# Mutational analysis of an antibody Fv designed against Gar1

The target was the H/ACA RNA-protein complex protein Gar1 from the TACK group.

Target sequence: MSPRLVFNWVIVAILRRIGKILSAVPSGHFLASAEHVPKLGTLLFSSSGKELGRVEDVLGPVSSPFLLVRPHSNSVLPGAQLFVKRGRASERRNKIG

Starting Fv, numbered sequentially along each chain: VH: EVKLLESGGGLVQPGGSLKLSCAASGFTFSDYYMNWVRQAPGKGLEWIGEIDPEGSTINYTPSLKDKFIISRDNAKNTLYLQMIKVRSEDTALYYCVREDDWTDALESWGQGTLVTVSA VL: QAVVTQESALTTSPGETVTLTCRSSTGAVTFKNYANWVQEKPDHLFTGLIGGTVNRAPGVPARFSGSLIGDKAALTITGAQTEDEAIYFCALEYNKNLVFGGGTKLTVL

A model of the two together, with the target as the first chain:
């Protein structure tokens, strides 16, 4: 049995919706709504597990926080739903800021 | 049910060393950031440090950096705190804490293990 | 090192709304300080309530909410209950280091 197949199943099974893309902004980033405030650098995924980008900044009022998203894919469009992976917090914390 | 059980506390002389353990169960230990926090008698909480899920990145309170070594053994579901050249001010309850991976809250705490540093 | 400051004690009554605050010596508290709130009940029973300033931990009652108010992080208990009598610690993150405040003793009469 391939270790890659086992990892793929586990990763796909643990996605949680965090928000959605609202609009593009002039800097080439996207503005998104958020249900939770993630740490900066958190990787963002589609419902199918495709990496879409990462959290660059958190903005706006506490009652309605927004994420500034740095895209990693041409597929990042307004209305796209955003997911985080459970157990993937180490990736954002291990990156040098 | 998440369970964290600290052990290895006790009486130690100044200048001695001690290694604390935290046995984890009820969750996938290797997926979580783990923390050590201490509380000296009659005092508030002091964060000692954190260790990432893989055990490759460890962050400490700067003043404690050379006094403590945090490590983990994911095969044994165990978190460790090595205390080096202890002093009387290291007398405290030492807590093992799991950080929630969704909210980042310091969600689950053990009961603590008491370290007493006395001549 | 940064100093995190909380009210030493607050008193409320069942059904009232009470807000605890968490101030940083370095300036205004923002989302980048990832404010964390922890409850301590008698015999050193600790439970995490809030992470990331606003994120309620699983199983925490909805009456607990985290926010930023002015320059401070805040924990609001909307409709306090007698079992909410506890010590509440906040912690703020600075360059991957977590610093606790001194704790607020909440009395619910």
């Amino acid at each position: 049995m391939s270790p890659r197949l086992v990892f793929n199943w586990v990763i796909v099974a643990i996605l949680r919706r965090i928000g959605k893309i609202l609009s593009a902004v002039p800097s080439g980033h996207f503005l998104a709504s958020a249900e939770h405030v993630p740490k900066l650098g958190t990787l963002l995924f589609s419902s199918s597990g495709k990496e879409l980008g990462r959290v660059e900044d958190v903005l706006g009022p506490v009652s309605s926080p927004f994420l500034l998203v740095r895209p990693h894919s041409n597929s990042v469009l307004p209305g796209a739903q955003l997911f985080v992976k459970r157990g993937r917090a180490s990736e954002r914390r291990n990156k040098i800021g | 049910e998440v369970k964290l059980l600290e052990s290895g506390g006790g009486l130690v002389q100044p200048g001695g060393s001690l290694k604390l353990s935290c046995a984890a169960s009820g969750f996938t230990f290797s997926d979580y950031y783990m923390n050590w926090v201490r509380q000296a008698p009659g005092k508030g909480l002091e964060w000692i440090g954190e260790i990432d899920p893989e055990g490759s990145t460890i962050n400490y309170t700067p003043s404690l950096k050379d006094k403590f070594i945090i490590s983990r053994d994911n095969a044994k579901n165990t978190l460790y705190l090595q205390m080096i050249k202890v002093r009387s001010e290291d007398t405290a309850l030492y807590y093992c804490v799991r950080e929630d991976d969704w909210t980042d809250a310091l969600e689950s705490w053990g009961q603590g293990t008491l370290v007493t540093v006395s001549a | 090192q940064a100093v995190v400051t909380q009210e030493s004690a607050l008193t409320t009554s069942p059904g009232e709304t009470v807000t605890l605050t968490c101030r940083s010596s370095t300036g205004a508290v923002t989302f980048k300080n990832y404010a964390n709130w922890v409850q301590e009940k008698p015999d050193h029973l600790f439970t995490g309530l809030i992470g990331g300033t606003v994120n309620r931990a699983p199983g925490v009652p909805a009456r607990f909410s985290g926010s930023l108010i002015g320059d401070k992080a805040a924990l609001t208990i909307t409709g306090a209950q007698t079992e909410d009598e506890a010590i509440y610690f906040c912690a703020l993150e600075y360059n991957k280091n977590l610093v606790f405040g001194g704790g607020t003793k909440l009395t619910v009469l």

All structures and effects reported here were predicted by a structural model and, although plausible, have not been tested experimentally.

## 1. VH W102H

VH W102H, in CDR-H3, was predicted to weaken binding relative to the starting design, the first parent. The tryptophan had rested against Gar1 R16, I18, H36 and V84 and formed a hydrogen bond with H36. The mutant could not be placed reliably on the target, possibly because the smaller, more polar histidine could not cover that surface.

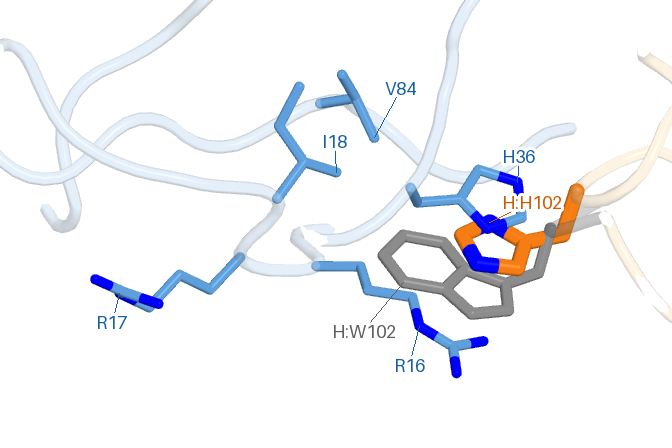
VH W102H, with the old side chain in gray, the new one in orange, and Gar1 R16, I18, H36 and V84 in blue. These views use one predicted model apiece and draw its polar contacts as dashes; the text counts only contacts that most of the models share.

## 2. VL N55L

Predicted binding weakened with VL N55L in CDR-L2. The asparagine had touched Gar1 H36 and hydrogen-bonded to the backbone of Gar1 V37. A leucine side chain cannot form such a bond, a plausible cause, although the mutant gave no dependable pose to examine.

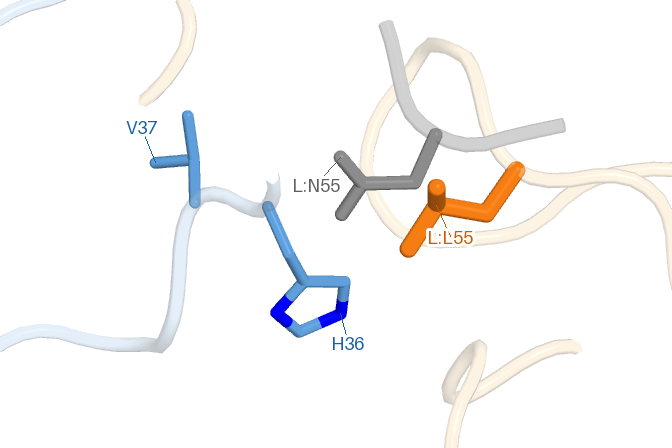
VL N55L beside Gar1 H36 and V37.

## 3. VL F31E

The CDR-L1 mutation VL F31E was expected to weaken binding, leaving the parent unchanged. The phenylalanine had occupied a hydrophobic patch formed by Gar1 V37, V58 and V62. The mutant's binding mode was uncertain, but burying a carboxylate among valines would probably be costly.

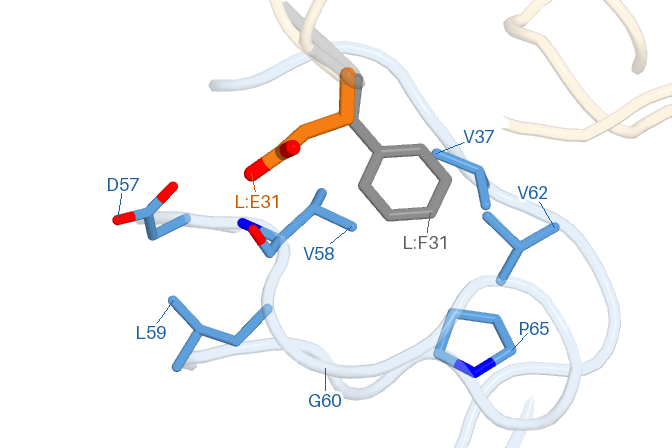
VL F31E superimposed on the parent's pose, near Gar1 V37, V58 and V62.

## 4. VL F31Y and VL N55S

Together, VL F31Y and VL N55S were predicted to strengthen binding, and this mutant became the parent. The tyrosine stayed against Gar1 V37 and V58, reached target loop residues G60, P61, S64 and P65, and hydrogen-bonded to the V62 backbone. The serine bonded to Gar1 H36, replacing the asparagine's bond to the V37 backbone.

The Fv also shifted. Among other changes, VL Y34 gained a hydrogen bond to the Gar1 P38 backbone and VH E54 a salt bridge to Gar1 R92, while VH E99 lost its bridge to Gar1 K39. Neither mutation was tested alone, so the gain could not be assigned to either.

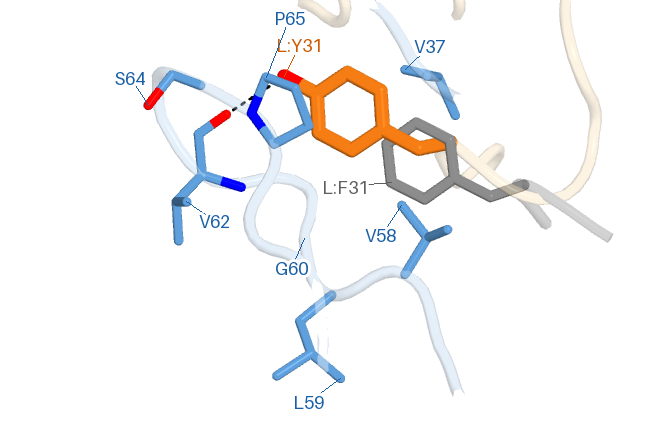
VL F31Y with Gar1 V37, V58, G60, V62, S64 and P65.

## 5. VH D101W

VH D101W, in CDR-H3, greatly strengthened predicted binding and was carried forward. In the parent, the aspartate had contacted only Gar1 G87. The tryptophan spread across target residues I14, L15, R16, V84, K85 and R86, suggesting that its broad ring suited both the hydrophobic side chains and the aliphatic stems of the basic ones. As the pose adjusted, VH D31 gained a salt bridge to Gar1 R86, and VH W102 moved off Gar1 V84.

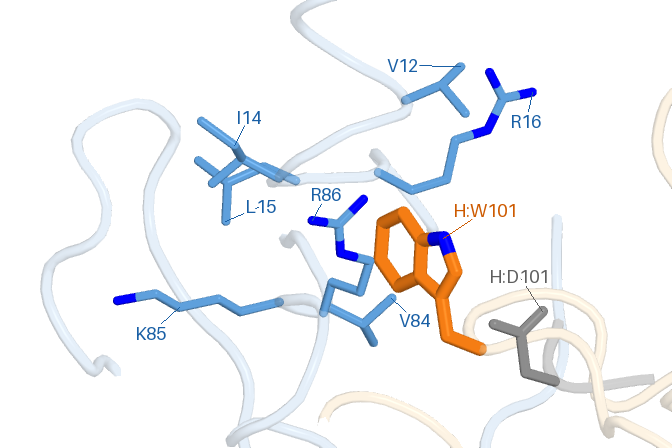
VH D101W with Gar1 I14, L15, R16, V84, K85 and R86.

## 6. VL S55A

A large weakening of binding was predicted for VL S55A. The serine had lain against Gar1 H36 and hydrogen-bonded to it, whereas alanine only grazed it. The VH W102 backbone picked up a bond to that histidine, but contacts elsewhere were lost, including that of VL Y34 with Gar1 V37. Taken with VL N55L, this suggested that the position needed a hydrogen-bonding side chain.

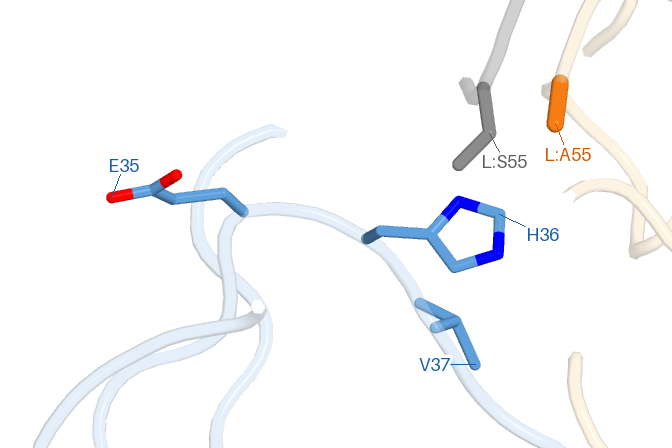
VL S55A next to Gar1 E35, H36 and V37.

## 7. VH Y32A and VH D104R

Combining VH Y32A in CDR-H1 with VH D104R in CDR-H3 was predicted to weaken binding severely. The tyrosine had contacted Gar1 R86, and the aspartate Gar1 K39. No reliable complex emerged for the mutant. Loss of the ring, a positive charge beside the target lysine, or both may have been responsible.

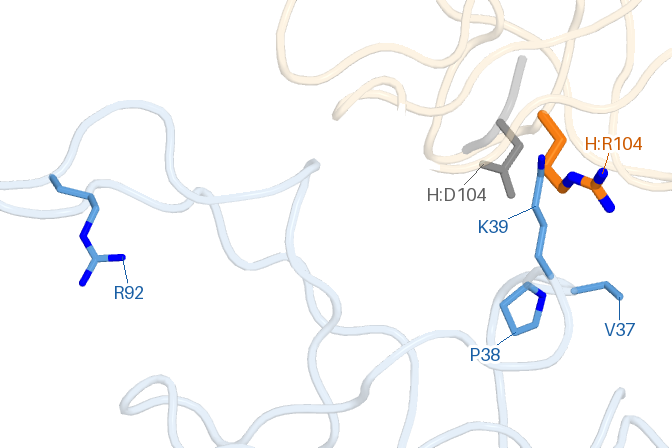
VH D104R with Gar1 V37, P38, K39 and R92.

## 8. VL Y34I

With VL Y34I in CDR-L1, computed binding was far weaker. The tyrosine had run along Gar1 V37, P38 and K39, hydrogen-bonding to the target backbone at P38 and L40. The mutant's position was unresolved, but isoleucine, with neither a ring nor a hydroxyl, probably could not engage this loop in the same way.

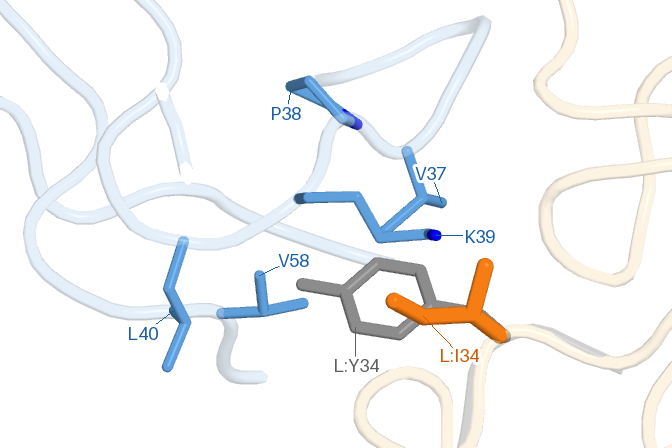
VL Y34I overlaid on the parent's pose, with Gar1 V37, P38, K39 and L40.

## 9. VL Y31V

VL Y31V was predicted to weaken binding. Valine kept the hydrophobic contacts with Gar1 V37 and V62 but gave up S64, P65 and the hydrogen bond to the V62 backbone. VL S55 also lost its hold on Gar1 H36. A small nonpolar side chain thus appeared to fit the valine patch without reaching the rest of the loop.

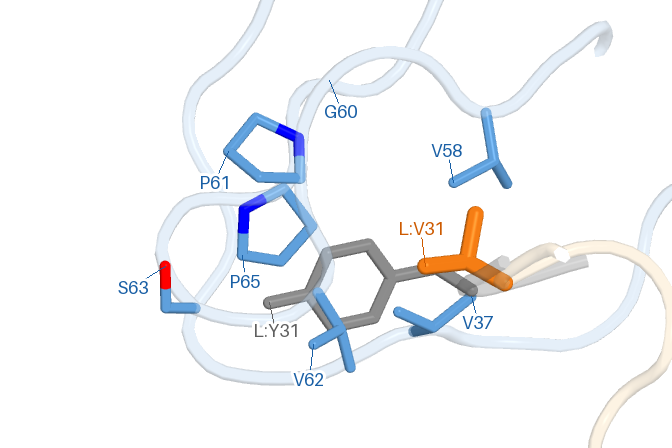
VL Y31V near Gar1 V37, V58, V62 and P65.

## 10. VH W101Q

Modelled binding weakened sharply with VH W101Q. The tryptophan had spanned the Gar1 segments I14–R16 and V84–R86, and with glutamine the Fv found no well-defined pose. A flexible polar amide was presumably a poor substitute for the flat indole surface.

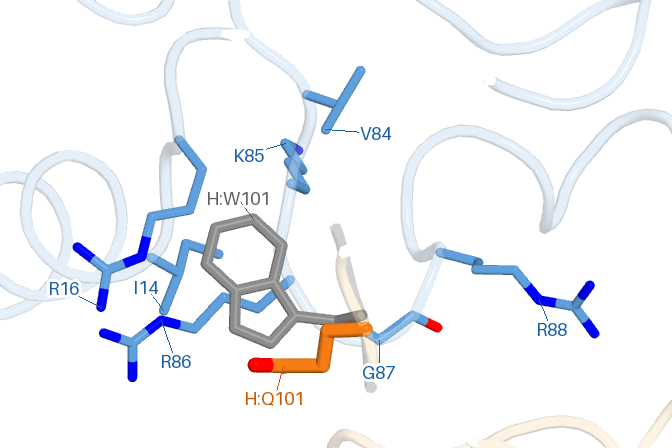
VH W101Q with Gar1 I14, R16, V84, K85 and R86.

## 11. VH D104E and VL Y31W

The pair VH D104E and VL Y31W was predicted to weaken binding substantially. Glutamate touched Gar1 K39, as aspartate had. Tryptophan remained on the target's valine patch, but its backbone hydrogen bond went to G60 instead of V62. Elsewhere, VH W102 gained contacts, while VL Y34 left Gar1 V37 and VL S55 lost its bond to Gar1 H36. The bulkier ring may have disturbed neighboring VL contacts, although the effects of the two mutations could not be separated.

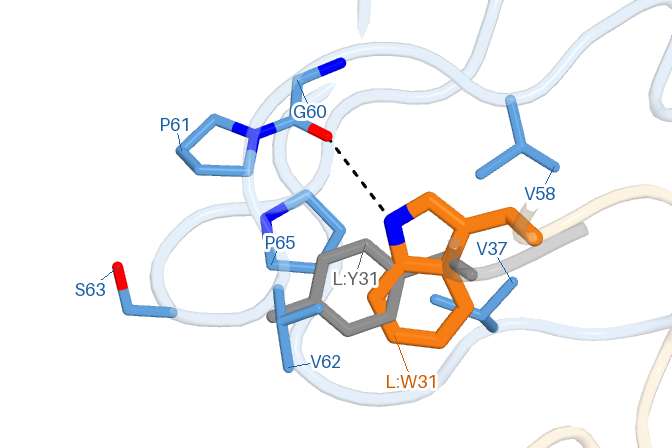
VL Y31W beside Gar1 V37, V58, G60, V62 and P65.

## 12. VL Y34N

Much weaker binding was predicted for VL Y34N. The mutant could not be positioned with any certainty. Asparagine can form hydrogen bonds, but it was probably too short to reach the backbone of Gar1 P38 and L40 as tyrosine had. Alongside VL Y34I, this implied that neither polarity nor hydrophobicity alone sufficed here.

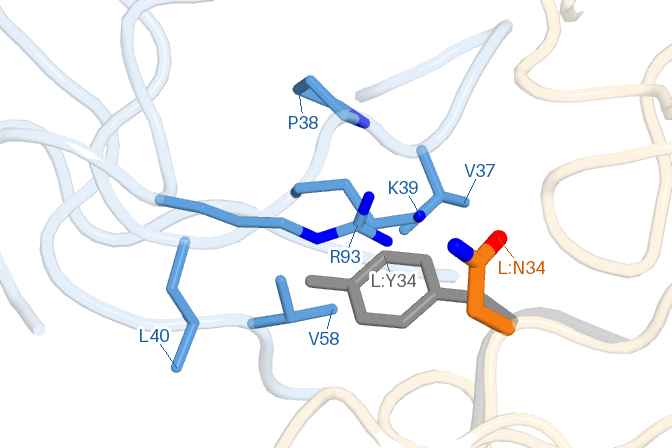
VL Y34N placed on the parent's pose, with Gar1 V37, P38, K39 and L40.

## 13. VL V54I

VL V54I, in CDR-L2, was predicted to strengthen binding, and it replaced mutant 5 as the parent. Valine had only brushed Gar1 E35 and V37, whereas isoleucine settled against V37. The extra carbon probably closed a small gap beside this hydrophobic residue.

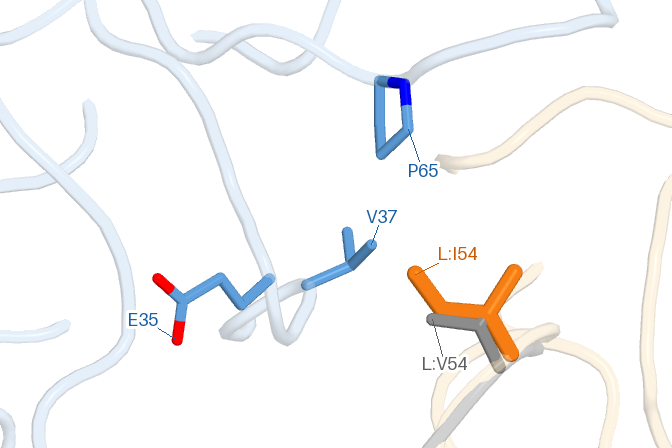
VL V54I with Gar1 E35, V37 and P65.

## 14. VH W101E

Relative to the new parent, VH W101E weakened predicted binding. Glutamate formed a salt bridge with Gar1 R86 but left the rest of the tryptophan's site. The pose changed, with VH W102 moving from Gar1 H36 onto V84, K85 and R86. The charge pair may have partly offset the lost packing, which would fit a smaller penalty than glutamine had incurred.

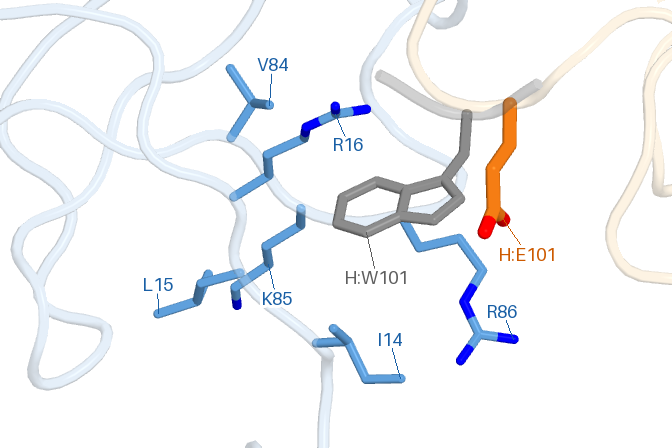
VH W101E near Gar1 I14, L15, R16, V84, K85 and R86.

## 15. VH W101T

VH W101T was expected to weaken binding greatly, and the parent was retained. Threonine reached only Gar1 R86, with no charge to pair with it. VH W102 again left Gar1 H36 for part of the vacated site, and VH D31 lost its salt bridge to Gar1 R86. The neighboring tryptophan apparently could not serve both sites.

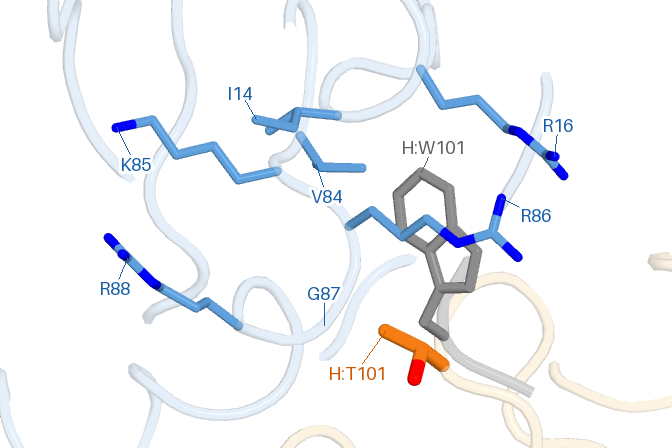
VH W101T with Gar1 I14, R16, V84, K85 and R86.

## Final design and target preferences

Mutant 13 was the best design overall. It carried VH D101W with VL F31Y, V54I and N55S, had a confidently modelled interface, and was predicted to bind far more strongly than the starting Fv.

Final Fv: VH: EVKLLESGGGLVQPGGSLKLSCAASGFTFSDYYMNWVRQAPGKGLEWIGEIDPEGSTINYTPSLKDKFIISRDNAKNTLYLQMIKVRSEDTALYYCVREDWWTDALESWGQGTLVTVSA VL: QAVVTQESALTTSPGETVTLTCRSSTGAVTYKNYANWVQEKPDHLFTGLIGGTISRAPGVPARFSGSLIGDKAALTITGAQTEDEAIYFCALEYNKNLVFGGGTKLTVL

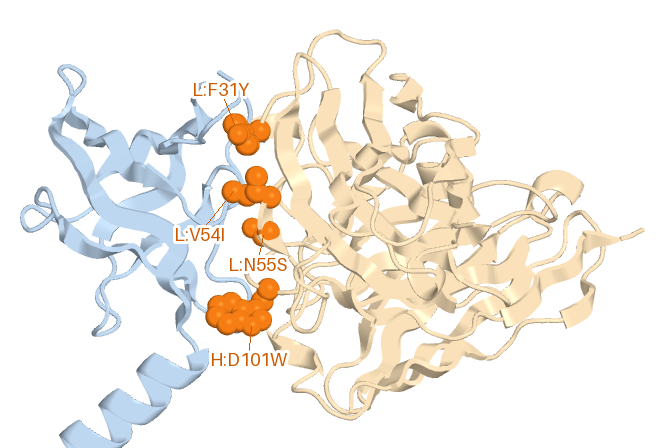
The final complex, with Gar1 in pale blue, the Fv in pale orange, and side chains that differ from the start as orange spheres.

The predictions favored an interface built on aromatic side chains. Tryptophan at VH 101 covered Gar1 I14–R16 and V84–R86 and outperformed aspartate, glutamate, glutamine and threonine, despite the basic residues there. Tryptophan was also preferred to histidine at VH 102, beside Gar1 R16 and H36. Tyrosines at VL 31 and VL 34 combined ring packing with hydrogen bonds to the backbone of target loops.

Around these anchors, the predictions favored isoleucine at VL 54 against Gar1 V37 and a small hydrogen-bonding residue such as serine at VL 55 facing Gar1 H36. Salt bridges linked VH D31 to Gar1 R86, VH E99 and VL E93 to Gar1 K39, and VL K32 to Gar1 D57, although these positions were never varied. The predictions argued against shrinking the aromatic anchors, placing an acid on the valine patch, or making VL 55 nonpolar. Alanine at VH 32, arginine or glutamate at VH 104 and tryptophan at VL 31 also warranted caution, though each was tested only in a double mutant.